# Designing an antibody Fv against a DUF370 domain-containing protein

The target is a DUF370 domain-containing protein from Bacillaceae.

Target sequence: MYLHIGEDILVKTDEVIAILDKQILQSSFIMREFLDRKKEMTVNLAKGSIKSIVVTNKHIYYSPLASVTLKKRSQQKTILINGS

Starting Fv, numbered sequentially along each chain: VH: QVQLVQSGAEVKKPGASVKVSCKASGYDISHHELSWVRQAPGQGIEWMGWILPKFDVANYAQKVQGRVTMTTDRSTSTAYMDLRSLRSDDTAVYYCARLNNHGSFYYDDDDDEAVWGQGTTVTVSS VL: DVVMTQSPLSLPVTLGQPASISCRSSQSLLLSSGNNNLNWFQQRPGQSPRRLIYKASNRDSGVPDRFSGSGSGTDFTLKISRVEAEDVGFYYCMQDLQPPYTFGGGTKVEIK

A model of the two together, with the target as the first chain:
């Protein structure tokens, strides 16, 4: 199963560790330190404002899509399998 | 060369608002955390908050929470600090500053240059 | 909030002599990475502050080597090995471990 996270990028739903709202950065210094240490793993998908952060085991994605939207998509069993 | 250039001095009455601008050059304003601080006459330095422009997320010091808004306009490379409901104890020199590079964590950019604007004097008098 | 306490508040010095400024934080600024989130700023009369030292001991670009920072955890020191006339002004420590970023009360260095 795949989750669309912006810029036509798909991630496997079972590889997603967390979907975070941008507002976490306002109050969570621990999260800011984590993201800073993982800077080499980051992929910025937003041309404008970043609205959410998608953490996987291999990459951290800065997504232009709202965290609520992504969380709803990941909780819905959306199957992206070709005609089988 | 990173540079921050601020708008000119302001004289305001209590209850008014002030909006100080801070134009960045030599870097993309959206790449770094930008802080606002102030210094009352003959006093030390007080941190007011920061903005992470790419996220449009801010953290405001409790003392000014509810009265301050920090924003950026990437198209003009300008940050703004809007302080409302002014009081006489808001009289200070206001600075925009890059104090560290914590706000660059989403780019592959190790620029750790600290830079302060020239300051903007705001006088609040009845 | 992390409270930063500087001493002395006023430091009259003779030109060419050393100066030492102490900064104490209410909690450790040392991260598990080994970095101390402590900065020193200089503010010359009528000017904006500038950073001298970051991460407790690293001199910023263009800062003379007569300035050095030391310390770890909660106790930090800024030293000027030989004070020059241009060193007159206020010196502030600042923690950037966590918001709100907090400054020490400042130390006025002046020539006696």
């Amino acid at each position: 199963m795949y989750l669309h996270i912006g810029e036509d990028i798909l991630v496997k739903t079972d590889e997603v560790i967390a979907i975070l709202d941008k507002q976490i950065l306002q109050s969570s210094f621990i999260m800011r330190e984590f993201l800073d240490r993982k800077k080499e793993m980051t992929v910025n998908l937003a041309k404008g404002s970043i609205k959410s952060i998608v953490v996987t085991n291999k990459h951290i994605y800065y997504s232009p899509l709202a965290s609520v939207t992504l969380k709803k998509r990941s909780q819905q069993k959306t199957i992206l399998i070709n005609g089988s | 060369q990173v540079q921050l250039v601020q708008s000119g001095a302001e004289v305001k009455k209590p209850g008014a608002s002030v909006k100080v601008s801070c134009k960045a050059s030599g870097y993309d304003i959206s790449h770094h955390e930008l802080s606002w601080v102030r210094q009352a006459p003959g006093q030390g330095i007080e941190w007011m908050g920061w903005i992470l422009p790419k996220f449009d997320v801010a953290n405001y010091a409790q003392k000014v929470q509810g009265r301050v808004t920090m924003t950026t306009d990437r198209s003009t490379s300008t940050a703004y600090m809007d302080l409302r409901s002014l009081r006489s104890d808001d009289t200070a020199v206001y600075y925009c500053a890059r104090l560290n590079n914590h706000g660059s964590f989403y780019y592959d950019d190790d620029d750790d240059e600290a830079v302060w604007g020239q300051g903007t004097t705001v006088t609040v008098s009845s | 909030d992390v409270v930063m306490t500087q001493s002395p508040l006023s430091l009259p010095v003779t030109l060419g002599q050393p100066a030492s400024i102490s900064c104490r934080s209410s909690q450790s600024l040392l991260l598990s990475s080994g970095n101390n989130n402590l900065n020193w700023f200089q503010q010359r009369p009528g000017q904006s502050p500038r950073r001298l030292i970051y991460k407790a001991s690293n001199r910023d670009s263009g800062v003379p080597d007569r300035f050095s920072g030391s310390g770890s955890g909660t106790d930090f020191t800024l030293k000027i090995s030989r004070v020059e006339a241009e060193d007159v002004g206020f010196y502030y420590c600042m923690q950037d471990l966590q918001p709100p970023y907090t400054f020490g009360g400042g130390t006025k260095v002046e020539i006696k």

Every structure and binding outcome below is predicted by computer, and none is measured.

## Round 1: Heavy-chain F55G

Relative to the starting design, heavy-chain F55G in CDR-H2 gives a poorer predicted binder. The mutation removes an aromatic ring and frees the backbone. Neither design has a reliably modelled position on the target, so contacts cannot explain the decline. The starting design remains the current lead.

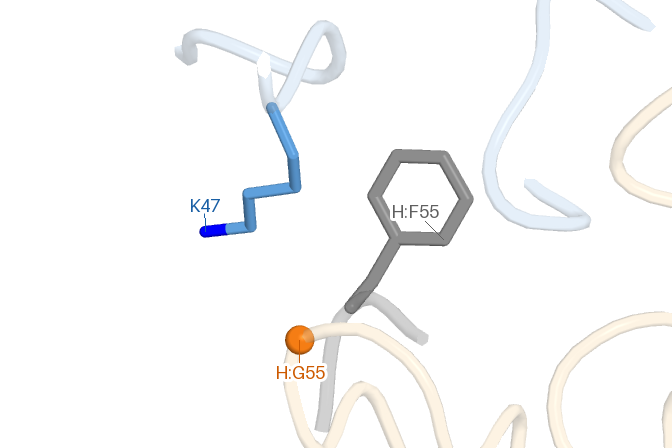
Heavy-chain F55G near target K47, with the old binder laid onto the new pose and, as in all close-ups, the old side chain gray, the new one orange and target residues blue. The close-ups each come from a single predicted structure, whose polar contacts are dashed; the text counts only contacts that most of the models share.

## Round 2: Heavy-chain F105G and light-chain D96M

The variant with heavy-chain F105G and light-chain D96M is predicted to bind less tightly than the current lead. CDR-H3 loses a ring, and CDR-L3 trades an acid for a hydrophobic side chain. Placement on the target is still uncertain, and the two effects cannot be separated. Both mutations are dropped.

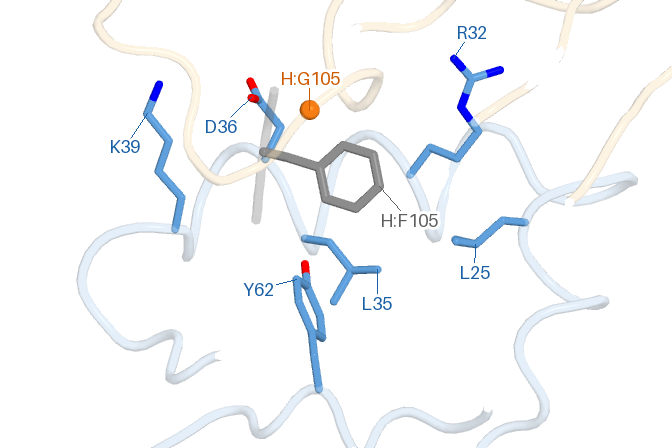
Heavy-chain F105G with target L25, R32, L35, D36, K39 and Y62.

## Round 3: Heavy-chain F55L

With heavy-chain F55L, the Fv is expected to bind less strongly, so the current lead stands. Again there are no trustworthy contacts to compare. Leucine keeps the position hydrophobic yet, like glycine, falls short, which suggests that the size or flat shape of phenylalanine matters.

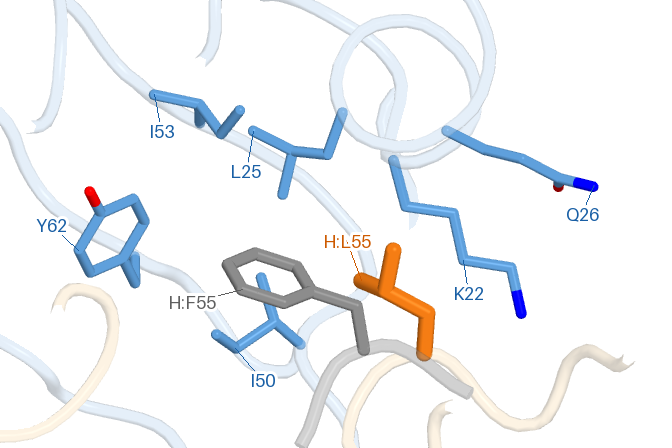
Heavy-chain F55L with target K22, L25, Q26, I50, I53 and Y62.

## Round 4: Heavy-chain K54M and Y107P, light-chain S33N

For heavy-chain K54M and Y107P with light-chain S33N, predicted affinity improves on the current lead. The variant becomes the new lead, and the Fv now has a well-defined place on the target.

Heavy-chain M54 in CDR-H2 lies against target I50 and Y62, a largely nonpolar surface that plausibly suits methionine better than a charged lysine. Heavy-chain P107 rests against target K39 and E40 and may stiffen CDR-H3. Light-chain N33 in CDR-L1 hydrogen-bonds to target E33, where its amide offers more reach than serine. The three arrive together, so none can take the credit alone.

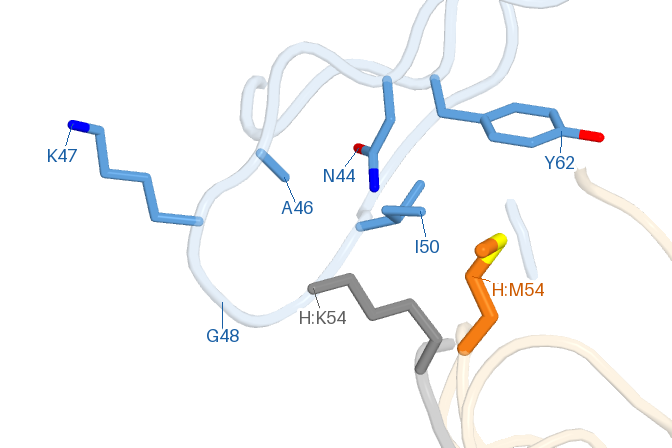
Heavy-chain K54M with target N44, A46, K47, G48, I50 and Y62.

## Round 5: Heavy-chain F55K, D56Q and N59K

Under heavy-chain F55K, D56Q and N59K, predicted affinity falls sharply, and all three are discarded. In the current lead, heavy-chain F55 nestles among target K22, L25, I50, I53 and Y62 and forms a backbone hydrogen bond with K22. Heavy-chain D56 only grazes target K22, while heavy-chain N59 hydrogen-bonds to the backbone of target Q26.

The variant has no dependable pose. A likely cause is the positive charge placed in a mostly hydrophobic pocket beside a target lysine, though the other two mutations may contribute.

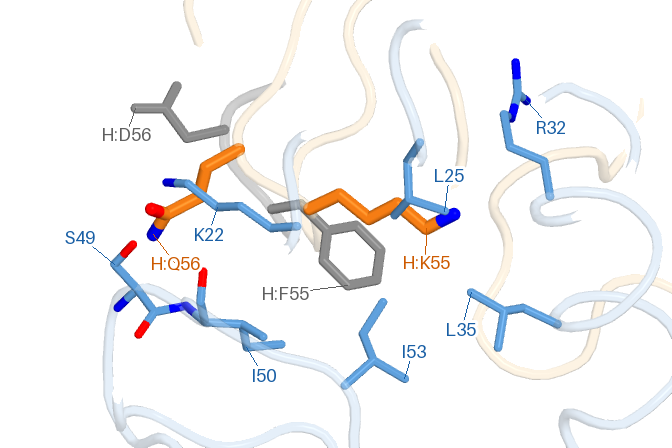
Heavy-chain F55K and D56Q, laid onto the earlier design's pose, with target K22, L25, R32, L35, S49, I50 and I53.

## Round 6: Heavy-chain F55G, F105Y and Y106G

Compared with the current lead, heavy-chain F55G, F105Y and Y106G make a far poorer predicted binder and are not kept. In the lead, heavy-chain F55 fills its pocket, and heavy-chain F105 sits against target R32 and L35 with a backbone hydrogen bond to target Y62. Heavy-chain Y106 just brushes target K39, T42 and N44.

The variant cannot be placed with confidence. Two glycines remove much packing surface and probably loosen both loops. Whether the added hydroxyl at heavy-chain 105 is tolerable remains untested on its own.

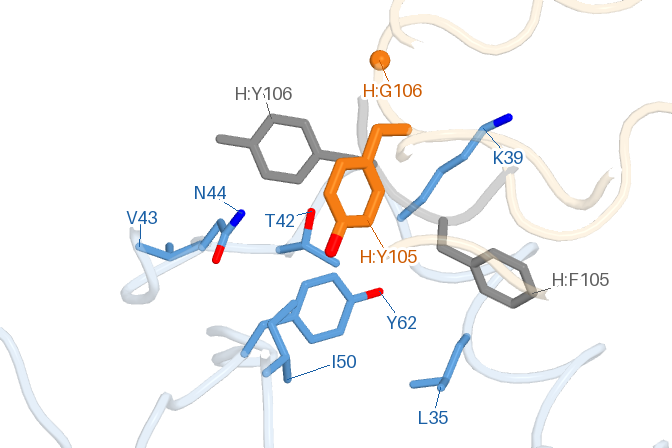
Heavy-chain F105Y and Y106G, laid onto the earlier design's pose, with target L35, K39, T42, V43, N44, I50 and Y62.

## Round 7: Heavy-chain E33A and light-chain L97F

The variant carrying heavy-chain E33A and light-chain L97F is predicted to bind far less tightly, leaving the current lead in place. In the lead, heavy-chain E33 in CDR-H1 forms a salt bridge with target R32, and light-chain L97 in CDR-L3 makes slight contact with target F29.

The pose becomes uncertain after the change. Alanine cannot pair with the arginine, and the larger phenylalanine may crowd target F29. Either could account for the loss.

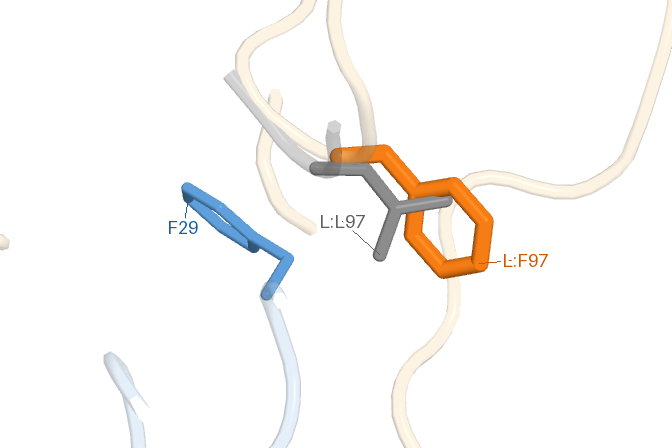
Light-chain L97F, laid onto the earlier design's pose, with target F29.

## Round 8: Light-chain N37Y and P99D

Given light-chain N37Y and P99D, the Fv is expected to bind much more strongly, and this variant takes over as the current lead. Light-chain N37 in CDR-L1 has no persistent contact, whereas Y37 reaches target F29 and E33. Light-chain P99 in CDR-L3 merely skims target F29, whereas D99 forms a salt bridge with target R32.

Elsewhere, heavy-chain S104 gains a backbone hydrogen bond to target D36. Heavy-chain E33 loses its bridge to target R32, and light-chain L31 loses contact with target E33. The arginine thus changes acidic partners while the exposed phenylalanine gains an aromatic neighbour. Both changes make chemical sense, but this round does not apportion the gain.

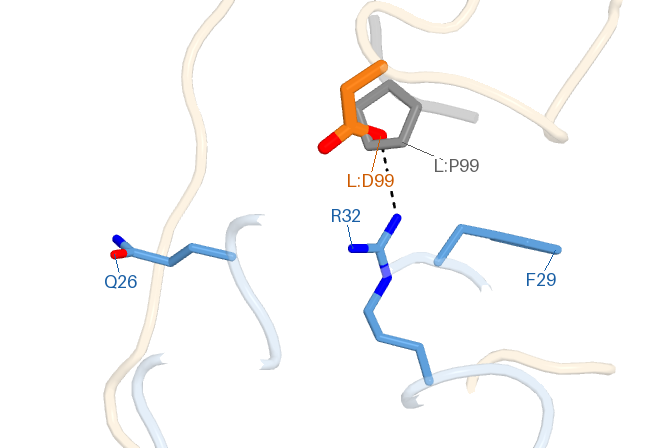
Light-chain P99D with target Q26, F29 and R32.

## Round 9: Light-chain Y37P

For light-chain Y37P, predicted affinity declines from the current lead, so tyrosine stays. Proline holds neither of the contacts with target F29 and E33, and the backbone hydrogen bond between heavy-chain S104 and target D36 also disappears. This single mutation supports a role for the ring in covering target F29 and perhaps steadying CDR-H3, although proline may also distort the backbone.

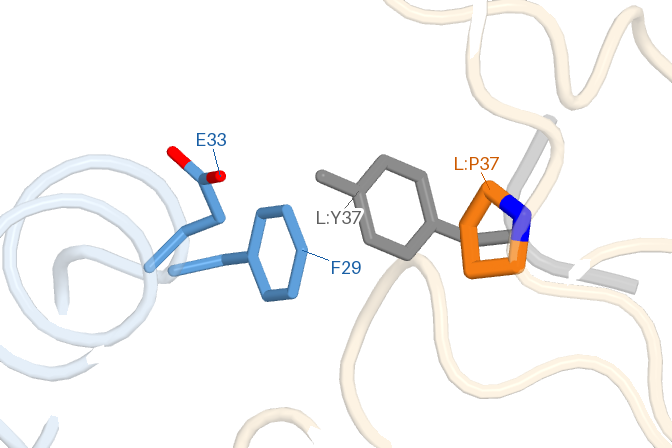
Light-chain Y37P with target F29 and E33.

## Round 10: Heavy-chain F105I and Y106T

Under heavy-chain F105I and Y106T, modelled affinity drops steeply, and the current lead is unchanged. Heavy-chain I105 contacts target I50 and Y62, giving up the phenylalanine's packing against target R32 and L35 and its backbone hydrogen bond to Y62. Heavy-chain Y106 lies on target T42, but T106 only glances off target K39.

The effects spread. Heavy-chain H102 and S104 both lose their hold on target D36, and heavy-chain M54 leaves target Y62. A new backbone hydrogen bond from M54 to target I50 and a restored bridge between heavy-chain E33 and target R32 do not compensate. The two smaller, beta-branched residues appear to reseat CDR-H3 less favorably.

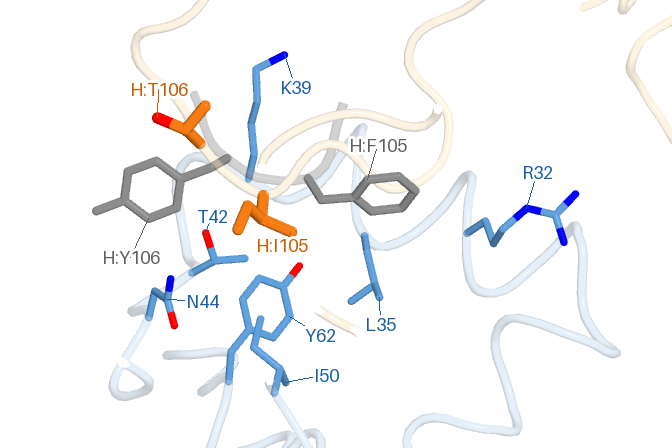
Heavy-chain F105I and Y106T with target R32, L35, K39, T42, N44, I50 and Y62.

## Round 11: Heavy-chain S104E

Relative to the current lead, heavy-chain S104E yields a weaker predicted binder and is set aside. The serine touches target K39 and forms a backbone hydrogen bond with target D36. Glutamate keeps the K39 contact and adds a salt bridge to it, but loses the hydrogen bond and brings its negative charge close to D36.

Heavy-chain D111 also loses its packing and salt bridge with target K39, while moving away from the like-charged target E40. The new bridge therefore seems only to replace an existing one, at the price of repulsion from target D36.

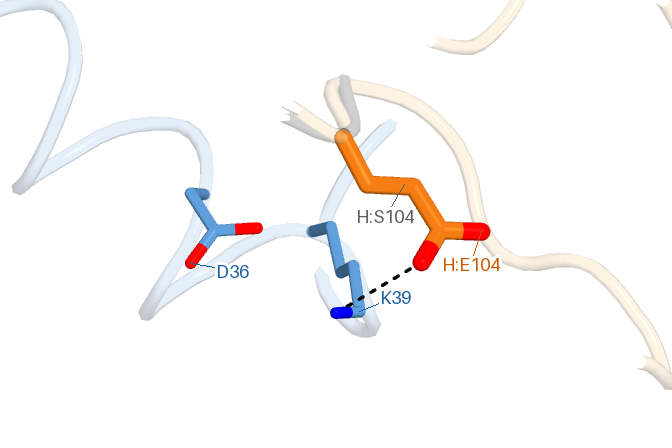
Heavy-chain S104E with target D36 and K39.

## Round 12: Heavy-chain N101G and G103P, light-chain Y101F

The variant with heavy-chain N101G and G103P plus light-chain Y101F is computed to bind less tightly than the current lead and is not carried forward. The direct changes are small. Heavy-chain 101 loses a faint contact with target D36, heavy-chain 103 keeps one, and light-chain 101 loses its marginal touch on target R32.

Farther along CDR-H3, heavy-chain Y106 gains contact with target N44, while heavy-chain D111 withdraws from target K39 and E40, breaking its salt bridge. Removing one glycine and adding another may reshape the loop, but no mutation is isolated.

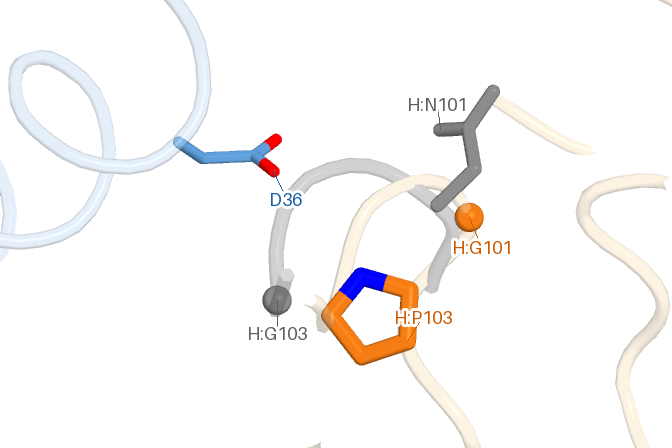
Heavy-chain G103P and N101G with target D36.

## Round 13: Heavy-chain N100T

With heavy-chain N100T, the Fv is predicted to bind more strongly, making this the current lead. Neither asparagine nor threonine at this CDR-H3 position has a lasting contact with the target. The one gain is between heavy-chain Y106 and target N44, which also appears in the poorer variant of round 12. Threonine may help organize the loop, but the contacts do not establish why it helps.

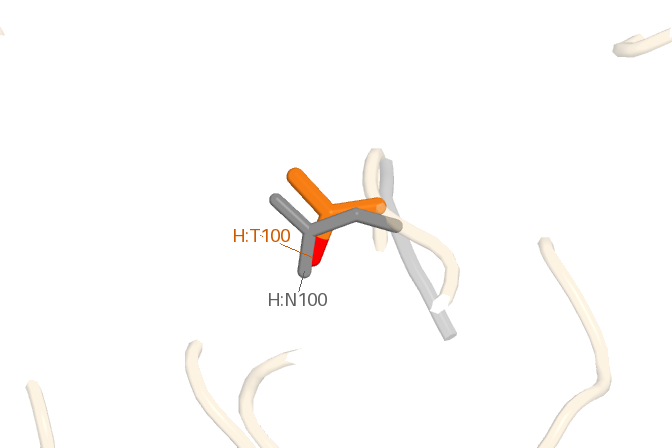
Heavy-chain N100T, with no target residue close enough to be drawn.

## Round 14: Heavy-chain D28N

For heavy-chain D28N, predicted affinity shows no real departure from the current lead, which is retained. This CDR-H1 position makes no consistent target contact in either form, which probably explains why removing its charge matters little.

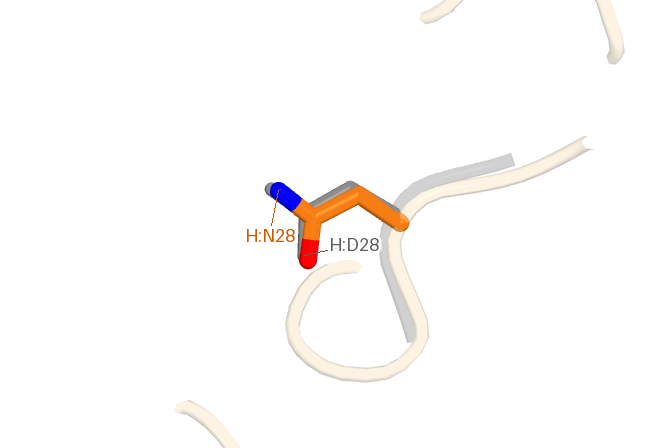
Heavy-chain D28N, with no target residue close enough to be drawn.

## Round 15: Heavy-chain F55L and Y106R

Under heavy-chain F55L and Y106R, expected affinity moves far downward, and both mutations are dropped. Heavy-chain L55 keeps the backbone hydrogen bond to target K22 and most of the pocket contacts, but no longer reaches target I53. Heavy-chain R106 trades the tyrosine's packing against target T42 and N44 for fleeting contact with those residues and target K39.

Heavy-chain F105 also loses target R32, and heavy-chain D111 loses its packing and salt bridge with target K39. Leucine probably underfills the pocket, in line with round 3, while arginine beside a target lysine may unsettle CDR-H3.

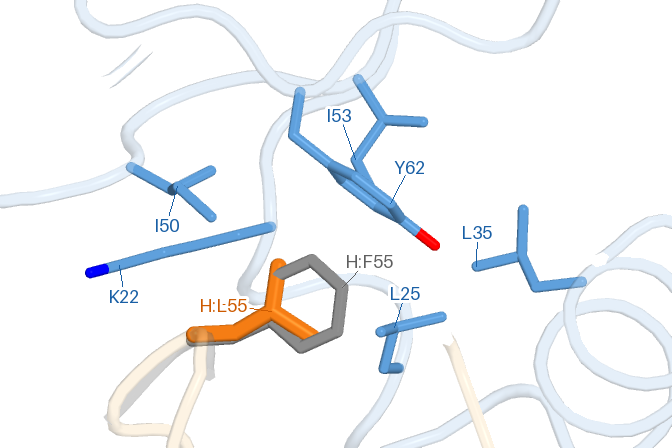
Heavy-chain F55L with target K22, L25, L35, I50, I53 and Y62.

## Round 16: Heavy-chain D28N and H32Y

Measured against the current lead in the model, heavy-chain D28N and H32Y give a roughly equivalent predicted binder, so the lead stays. Neither CDR-H1 position engages the target steadily before or after. Heavy-chain D111 leaves target K39 and E40, but heavy-chain D112 takes over the salt bridge to K39, suggesting that either acid can serve.

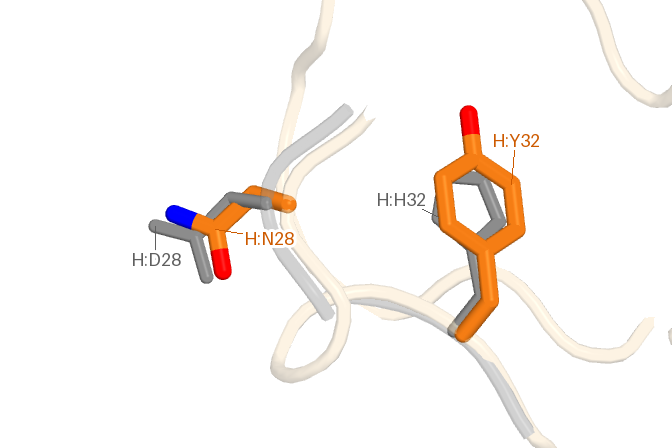
Heavy-chain D28N and H32Y, with no target residue close enough to be drawn.

## Round 17: Heavy-chain I29L

The heavy-chain I29L variant is predicted to bind about as tightly as the current lead and is not adopted. It swaps similar hydrophobic side chains at a CDR-H1 position where neither holds a target contact.

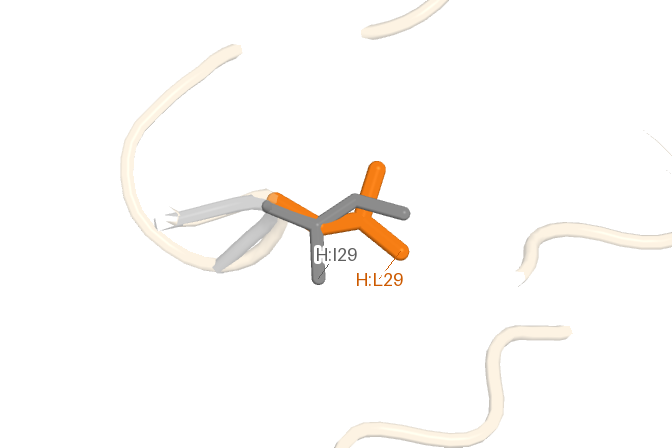
Heavy-chain I29L, with no target residue close enough to be drawn.

## The final design

The best design is the lead from round 13, carrying heavy-chain K54M, N100T and Y107P and light-chain S33N, N37Y and P99D. It is predicted to bind far better than the starting Fv, with a confidently modelled interface.

Final sequence: VH: QVQLVQSGAEVKKPGASVKVSCKASGYDISHHELSWVRQAPGQGIEWMGWILPMFDVANYAQKVQGRVTMTTDRSTSTAYMDLRSLRSDDTAVYYCARLTNHGSFYPDDDDDEAVWGQGTTVTVSS VL: DVVMTQSPLSLPVTLGQPASISCRSSQSLLLSNGNNYLNWFQQRPGQSPRRLIYKASNRDSGVPDRFSGSGSGTDFTLKISRVEAEDVGFYYCMQDLQDPYTFGGGTKVEIK

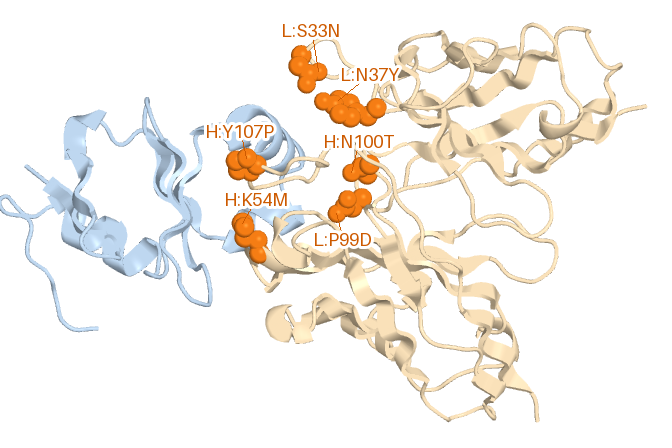
The whole final complex, with the target pale blue, the binder pale orange and side chains that differ from the start as orange spheres.

## What the predictions favor for this target

The predictions favor large hydrophobic side chains on the patch formed by target L25, I50, I53 and Y62. Heavy-chain F55 occupies it, flanked by heavy-chain L52 and M54, while heavy-chain W50, V57 and A58 extend the contact around target Q26. In CDR-H3, the preferred designs keep heavy-chain F105 against target R32 and L35, and heavy-chain Y106 over target T42 and N44. Every variant that replaces F55, F105 or Y106 fares worse, though only F55 is tested alone.

Along the target's helical face, F29 is best served by aromatic and aliphatic cover, supplied by light-chain Y37, L31 and L97 and heavy-chain H102. The favored design gives target R32 an acid in light-chain D99, target K39 an acid in heavy-chain D111, and target E33 a neutral hydrogen-bond donor in light-chain N33. Small, uncharged heavy-chain S104 allows a backbone hydrogen bond to target D36. Heavy-chain P107 beside target K39 and E40 belongs to this design too, as does heavy-chain T100, which seems to act indirectly.

The predictions argue against an acid beside target D36, against proline at light-chain 37 and, less directly, against positive charge at heavy-chain 55 or 106. The mutations tried at heavy-chain 28, 29 and 32 leave predicted binding essentially unchanged.